Biochemist: The target is DNA polymerase III subunit chi from Gammaproteobacteria: MTRVTFYVLAQGAVSDRHQFACRLTEKAVNQGSKVMIATNDASETKVLDELLWQFRAESFVPHHTYGDTLESPVLLSHDGDDIQQHDLLINLRRNIPGAFSRFARLVEIVIQDPADKQLSRKHFTYFKERGYEIETHNIG

The starting nanobody, numbered sequentially like the target, is: QLQLVESGGGLVQAGGSMRLSCAASGSIDYYVSGWHRQAPGKQRELVAAIEGDRTYYDDSVKGRFTISRDNTKNTVYLQMNSLKVEDTAVYYCARADGYGSWKIYWGQGTQVTVSS

Predicted structure:
Amino acid sequence: MTRVTFYVLAQGAVSDRHQFACRLTEKAVNQGSKVMIATNDASETKVLDELLWQFRAESFVPHHTYGDTLESPVLLSHDGDDIQQHDLLINLRRNIPGAFSRFARLVEIVIQDPADKQLSRKHFTYFKERGYEIETHNIG
Amino acid sequence: QLQLVESGGGLVQAGGSMRLSCAASGSIDYYVSGWHRQAPGKQRELVAAIEGDRTYYDDSVKGRFTISRDNTKNTVYLQMNSLKVEDTAVYYCARADGYGSWKIYWGQGTQVTVSS
Repeated sequence: MTRVTFYVLAQGAVSDRHQFACRLTEKAVNQGSKVMIATNDASETKVLDELLWQFRAESFVPHHTYGDTLESPVLLSHDGDDIQQHDLLINLRRNIPGAFSRFARLVEIVIQDPADKQLSRKHFTYFKERGYEIETHNIG
Repeated sequence: QLQLVESGGGLVQAGGSMRLSCAASGSIDYYVSGWHRQAPGKQRELVAAIEGDRTYYDDSVKGRFTISRDNTKNTVYLQMNSLKVEDTAVYYCARADGYGSWKIYWGQGTQVTVSS
């Protein structure tokens, strides 16, 4: 059963969520995990594609986008779901991806924006009402 | 076991060109290769990366530097044109192991010095 984690950031910008997603991705890849970052649209996919190369001075995180023939430990996707082996789903989408239960772990990243927090509360309720185990971590 | 051998660094005049090479021991590199640089007193920064057909370039080098690879020689190149004094740094080759483990191998570094 998929384990669900909510990271609650102290910052309020979407860019803060993107930066945190890159750090989580690097950590997970270093531990041998395959990661999918579920993005909202092509524009967000492009932002993450570029950010994964440069979010940290020595970063070197291999990644590809949905539809590429390249195999890598990190998939960015805004309109398709990975049907390969699944370890970690980092959900940036406004909706919960329908295939989330195929992943061992799902991560939600909460920023201090009122509208965004309301959406995160809906996702939290969705998982709680369906009996998923949920961890919450406040990030300073 | 992957080992990286860098070559091509040295002294060059501003406006000049230089090509760095990074040969890997072993067979075929399946994943990603790249070049980082570290100027005196600065953090190491990614300059260029190549992953399959995709390339990435830092904004400071776009249009001047070209990363390429020759799979028959298992070698990655960095062609540097229109060199500026600000490009002076130690350049490091990085390559990722493609056999199921995610491991980055770093070269020893090669000095590039651009004189005015």

Structural biologist: All structures and outcomes here are computed predictions, not measurements.

Biochemist: Nanobody E51 touches target P62 and L70 and hydrogen-bonds to the H63 backbone. If E51F were the only difference, would binding remain the same?

Structural biologist: Yes, predicted binding is about the same, so the starting design stays. F51 rests against target L70 and S72, perhaps offsetting the lost bond.

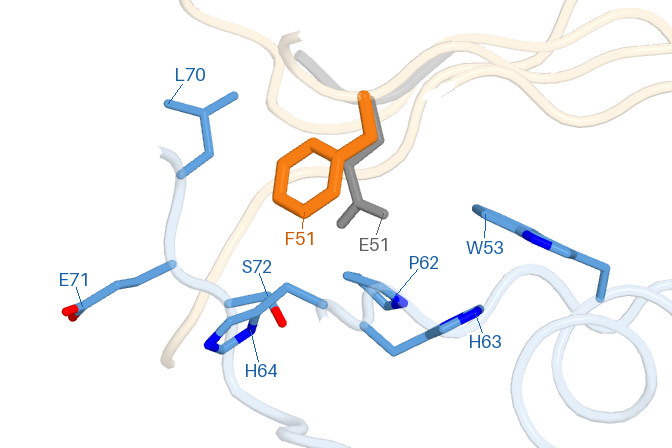
E51F near target H63, L70 and S72, with the old side chain gray, the new orange and target residues blue. In every panel, a dashed line is a polar contact in that particular model; some don't hold up in repeat predictions, and the text doesn't count them.

Biochemist: Nanobody A49 touches target W53. What does A49I, together with E51S, do to the interaction?

Structural biologist: Nothing notable; the modelled interaction holds, and neither is kept. I49 reaches target W53 and F60, while S51 makes little contact. Gains and losses elsewhere may cancel.

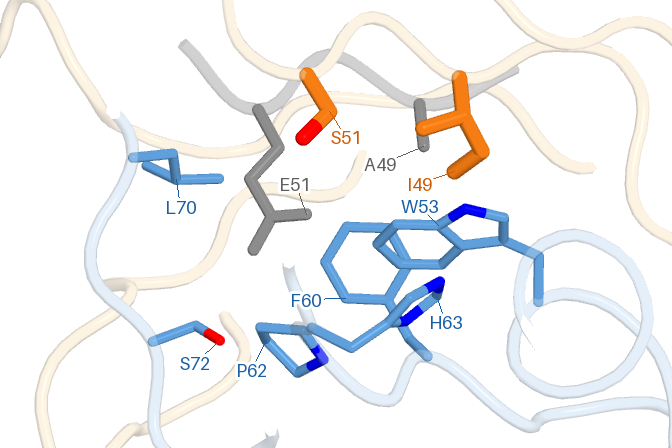
A49I and E51S near target W53, F60 and L70.

Biochemist: Nanobody V32 sits against target W53, F60 and P62, and nanobody W102 against target V29 and P62. Would V32R with W102Y be worth keeping?

Structural biologist: No, predicted binding declines. Both new residues hydrogen-bond to the target backbone, but burying arginine's charge in a hydrophobic patch probably costs more.

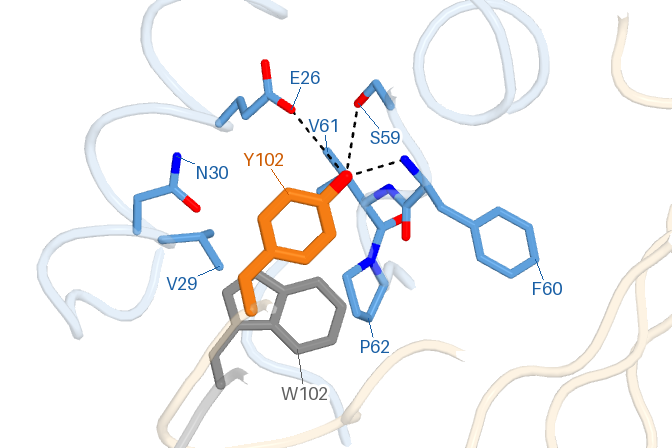
W102Y near target V29, F60 and P62.

Biochemist: G34 in CDR1 grazes target F60. Where does G34F land relative to the best design so far?

Structural biologist: Far below it, with no reliable binding arrangement predicted. There may be no room for a ring beside target F60.

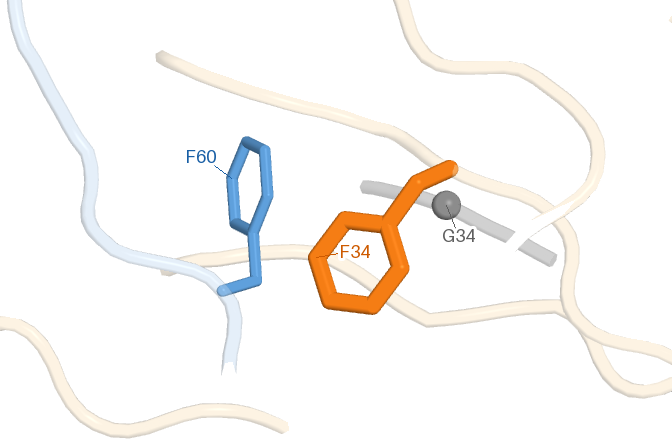
G34F beside target F60.

Biochemist: Verdict on V32R alone, at that contact with target W53, F60 and P62?

Structural biologist: Severely detrimental in the prediction, which cannot place the nanobody confidently. Charge seems unwelcome here, and W102Y apparently softens the damage when paired with it.

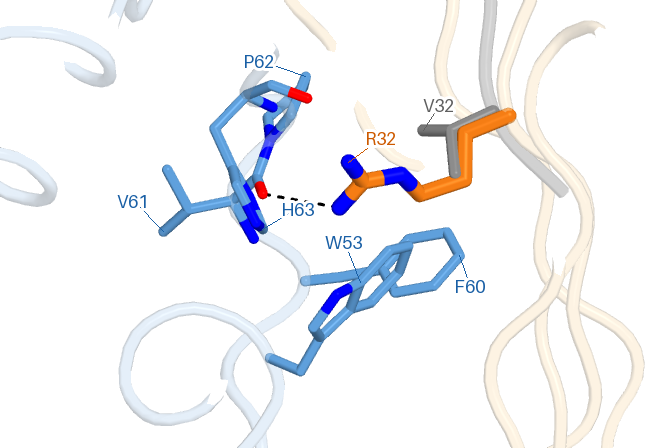
V32R near target W53, F60 and P62.

Biochemist: Nanobody V32 and A49 both touch target W53. Does V32S with A49L improve complementarity?

Structural biologist: No, predicted binding worsens greatly, and the placement is uncertain. Serine may sacrifice hydrophobic contact, or leucine may crowd target W53.

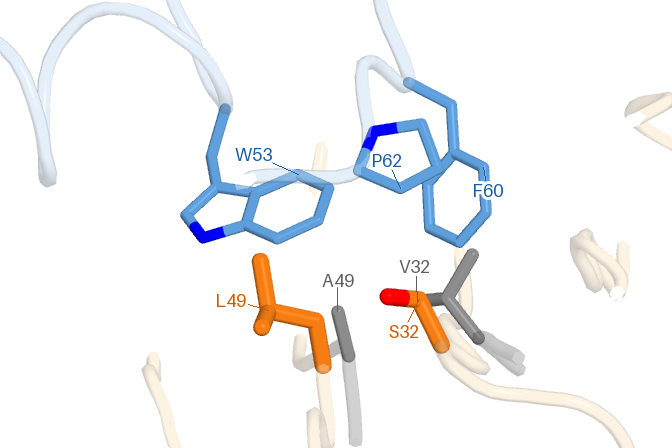
V32S and A49L near target W53, F60 and P62.

Biochemist: V32L changes the same hydrophobic contact, and D97L a CDR3 residue with no consistent target partner. With only these differences, would binding remain the same?

Structural biologist: No, it is predicted to increase, making this the best design so far. L32 keeps target W53, F60 and P62, possibly filling the space better, while L97 still lacks a partner. Neither mutation's share is isolated.

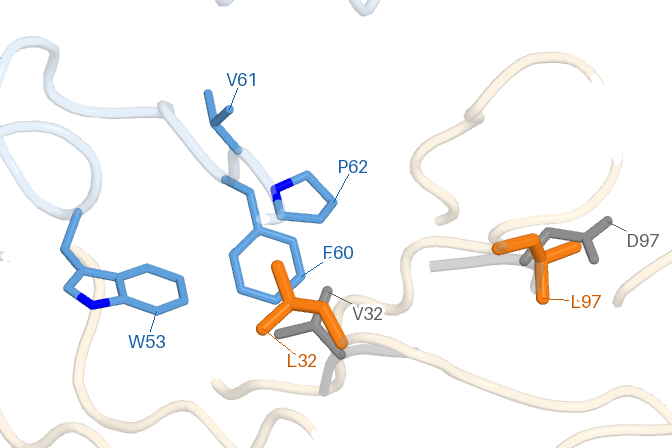
V32L and D97L with target W53, F60 and P62.

Biochemist: Nanobody A49 and Y56 touch target W53, and nanobody A94 touches target F60. What does adding A49E, Y56D and A94I do?

Structural biologist: It greatly loosens the predicted interaction, leaving no trustworthy arrangement. Carboxylates probably suit the target's tryptophan poorly, and isoleucine may be too bulky.

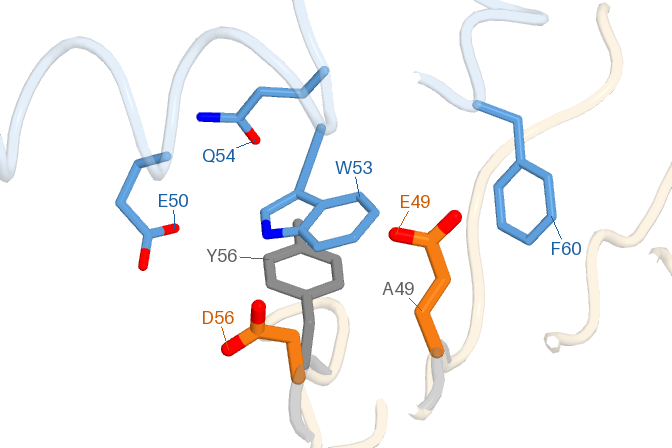
A49E and Y56D, overlaid on the earlier design's pose, near target E50, W53 and F60.

Biochemist: Nanobody S33 and G34 skim target F60, while nanobody Y56 lies against target W53. Would S33R, G34Y and Y56W be worth adopting?

Structural biologist: No, predicted binding declines sharply. R33 finds no stable partner, and W56 keeps target W53 while hydrogen-bonding to E50. Y34 takes target W53, F60 and P62 away from nanobody L32, again suggesting that a ring at 34 disrupts the fit.

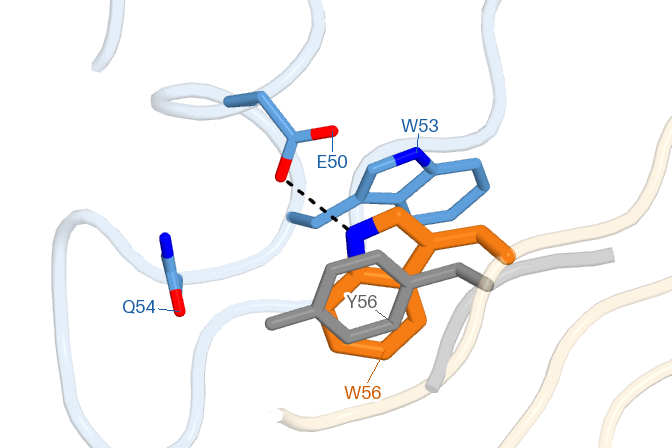
Y56W near target E50, W53 and Q54.

Biochemist: In CDR3, A96 brushes target F60 and P62, and I104 rests on that F60. Where does a design with A96G and I104V land if it also has Y56H, beside target W53?

Structural biologist: Above the best design so far in predicted binding, so all three carry forward. H56 keeps target W53, V104 keeps target F60, and G96 just grazes it. Nanobody W102 gains hydrogen bonds to the target backbone at V29 and F60. Perhaps the smaller residues together let CDR3 settle closer.

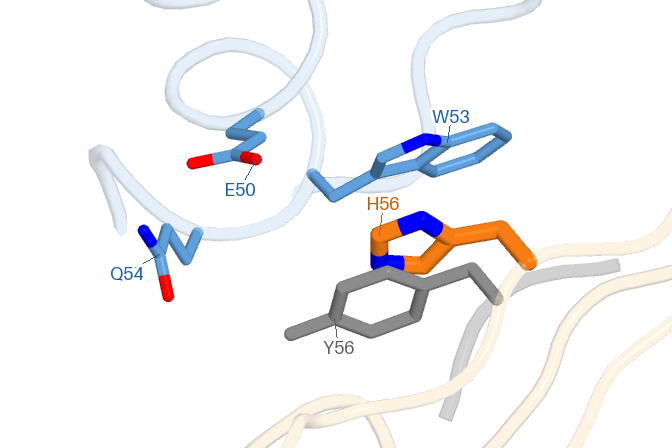
Y56H near target E50, W53 and Q54.

Biochemist: Nanobody L32 and H56 share target W53, and nanobody E51 touches target P62 and L70. Verdict on L32R, E51R and H56Y?

Structural biologist: Strongly detrimental by prediction, with no dependable complex. That fits arginine's earlier trouble at 32, though the other mutations may contribute.

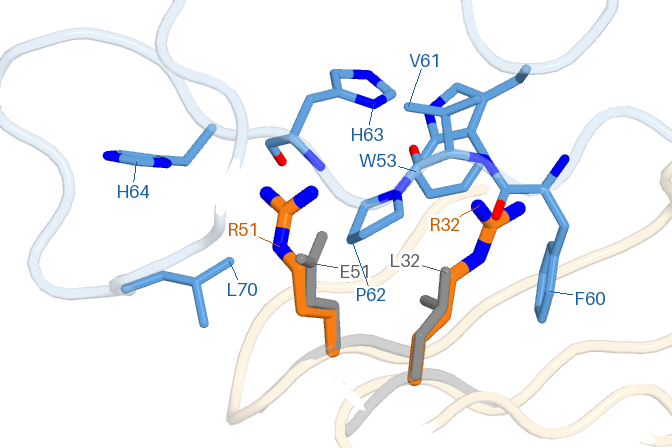
L32R and E51R, overlaid on the earlier design's pose, near target W53, P62 and L70.

Biochemist: R54 in CDR2 forms a salt bridge with target D49, bonds to the H63 backbone and, like nanobody E51, touches target L70. Nanobody S101 skims target V29 through G32. Do E51T, R54D and S101T improve complementarity?

Structural biologist: No, predicted binding is much worse. D54 sits near target D68, so repulsion probably replaces attraction. T51 retains target L70, T101 stays peripheral, and nanobody W102 loses its bond to target V29.

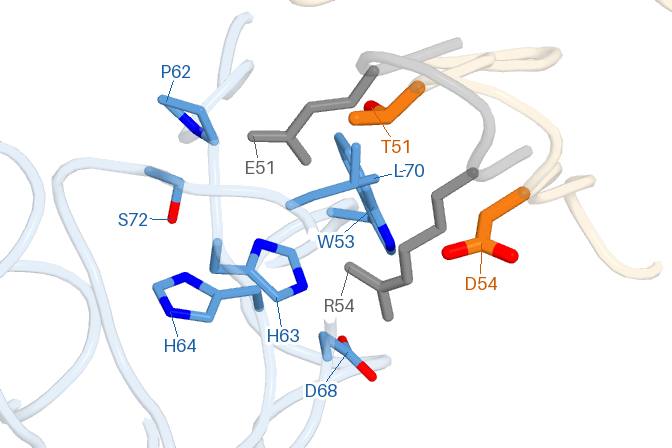
E51T and R54D near target H63, D68 and L70.

Biochemist: If E51T, at the contact with target P62 and L70, were the only difference, would binding remain the same?

Structural biologist: No, it is predicted to decrease, though less than with the triple mutation. T51 loses target P62, and framework contacts with target E58 and S59 disappear. Earlier designs tolerate phenylalanine or serine here without that P62 contact, so the local contacts don't explain the decline.

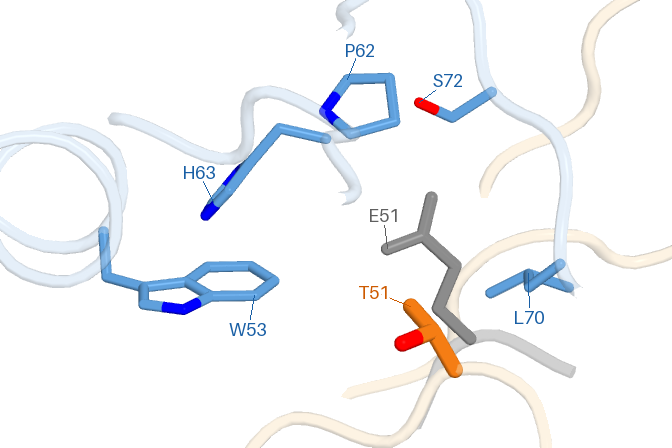
E51T near target P62, H63 and L70.

Biochemist: What do S33T, R54H and H56F do, at positions that respectively graze target F60, pair with D49 and touch W53?

Structural biologist: They loosen the modelled interaction considerably. T33 still grazes target F60 and F56 meets target W53 and Q54, but H54 only brushes target D68. Losing arginine's salt bridge and backbone bond is a plausible cause, though not isolated.

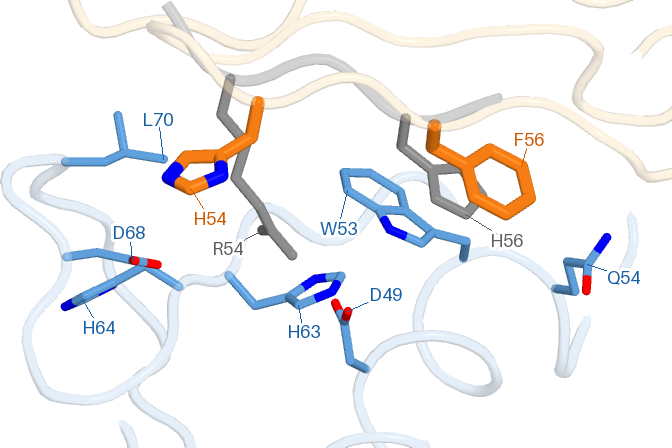
R54H and H56F near target D49, W53 and D68.

Biochemist: Nanobody Y31 has no consistent partner, while L32 nestles against target W53, F60 and P62. Would Y31A with L32Q be worth keeping?

Structural biologist: No, predicted binding falls steeply. A31 reaches target L70, while Q32 bonds to the target's E71 backbone but leaves W53. A polar residue at 32 again looks unsuitable.

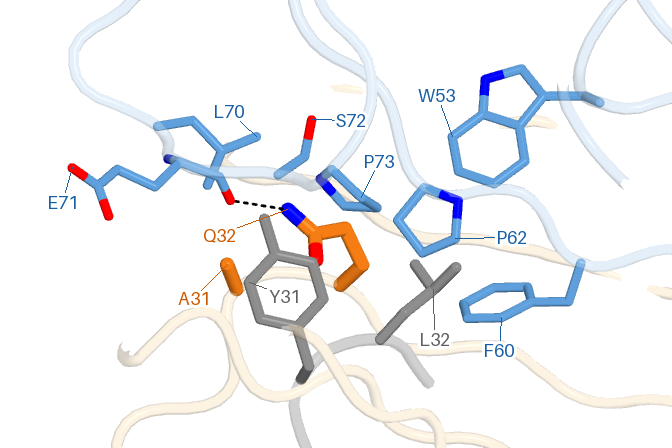
Y31A and L32Q near target W53, L70 and E71.

Biochemist: G98 in CDR3 makes no lasting target contact. Where does G98N land relative to the best design so far?

Structural biologist: Above it in predicted binding, so it is kept. N98 only brushes target P73, too little to explain the gain; it might restrain the loop.

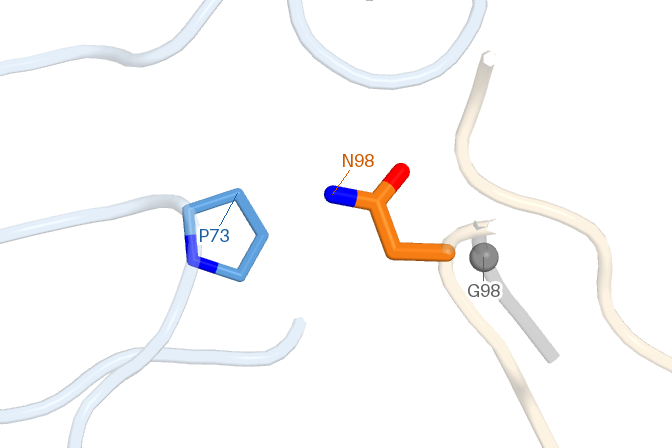
G98N beside target P73.

Biochemist: Which design is best overall?

Structural biologist: The one carrying V32L, Y56H, A96G, D97L, G98N and I104V, predicted to bind far better than the start, with a confidently modelled interface: QLQLVESGGGLVQAGGSMRLSCAASGSIDYYLSGWHRQAPGKQRELVAAIEGDRTHYDDSVKGRFTISRDNTKNTVYLQMNSLKVEDTAVYYCARGLNYGSWKVYWGQGTQVTVSS

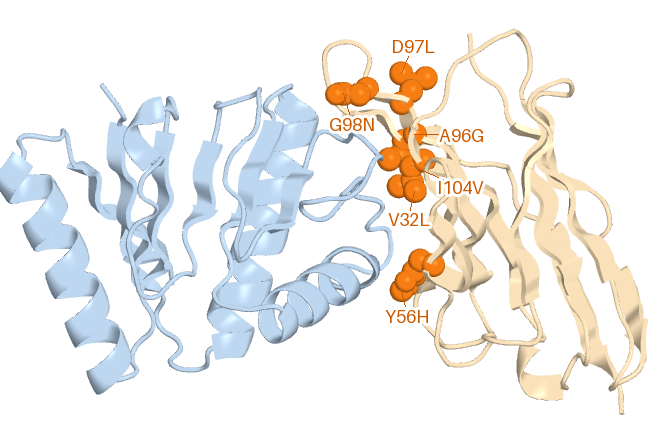
The final complex, target pale blue and nanobody pale orange, with side chains that differ from the start as orange spheres.

Biochemist: What does this target want from a binder?

Structural biologist: The predictions favor snug, largely hydrophobic coverage of target W53, F60 and P62. On the nanobody, that means leucine at 32, compact A49, A94 and V104, a ring such as histidine at 56, and framework H36 and L46. Around that core, nanobody R54 pairs with target D49 and D68, nanobody E51 bonds to the target's H63 backbone, and nanobody W102 bonds to the target backbone at V29 and F60. Asparagine is favored over glycine at nanobody 98.

They argue against charged or polar residues at nanobody 32, aromatic bulk at 34 and threonine at 51. Less certainly, since these come only in combinations, they disfavor replacing nanobody R54 or putting acidic residues at 49 and 56.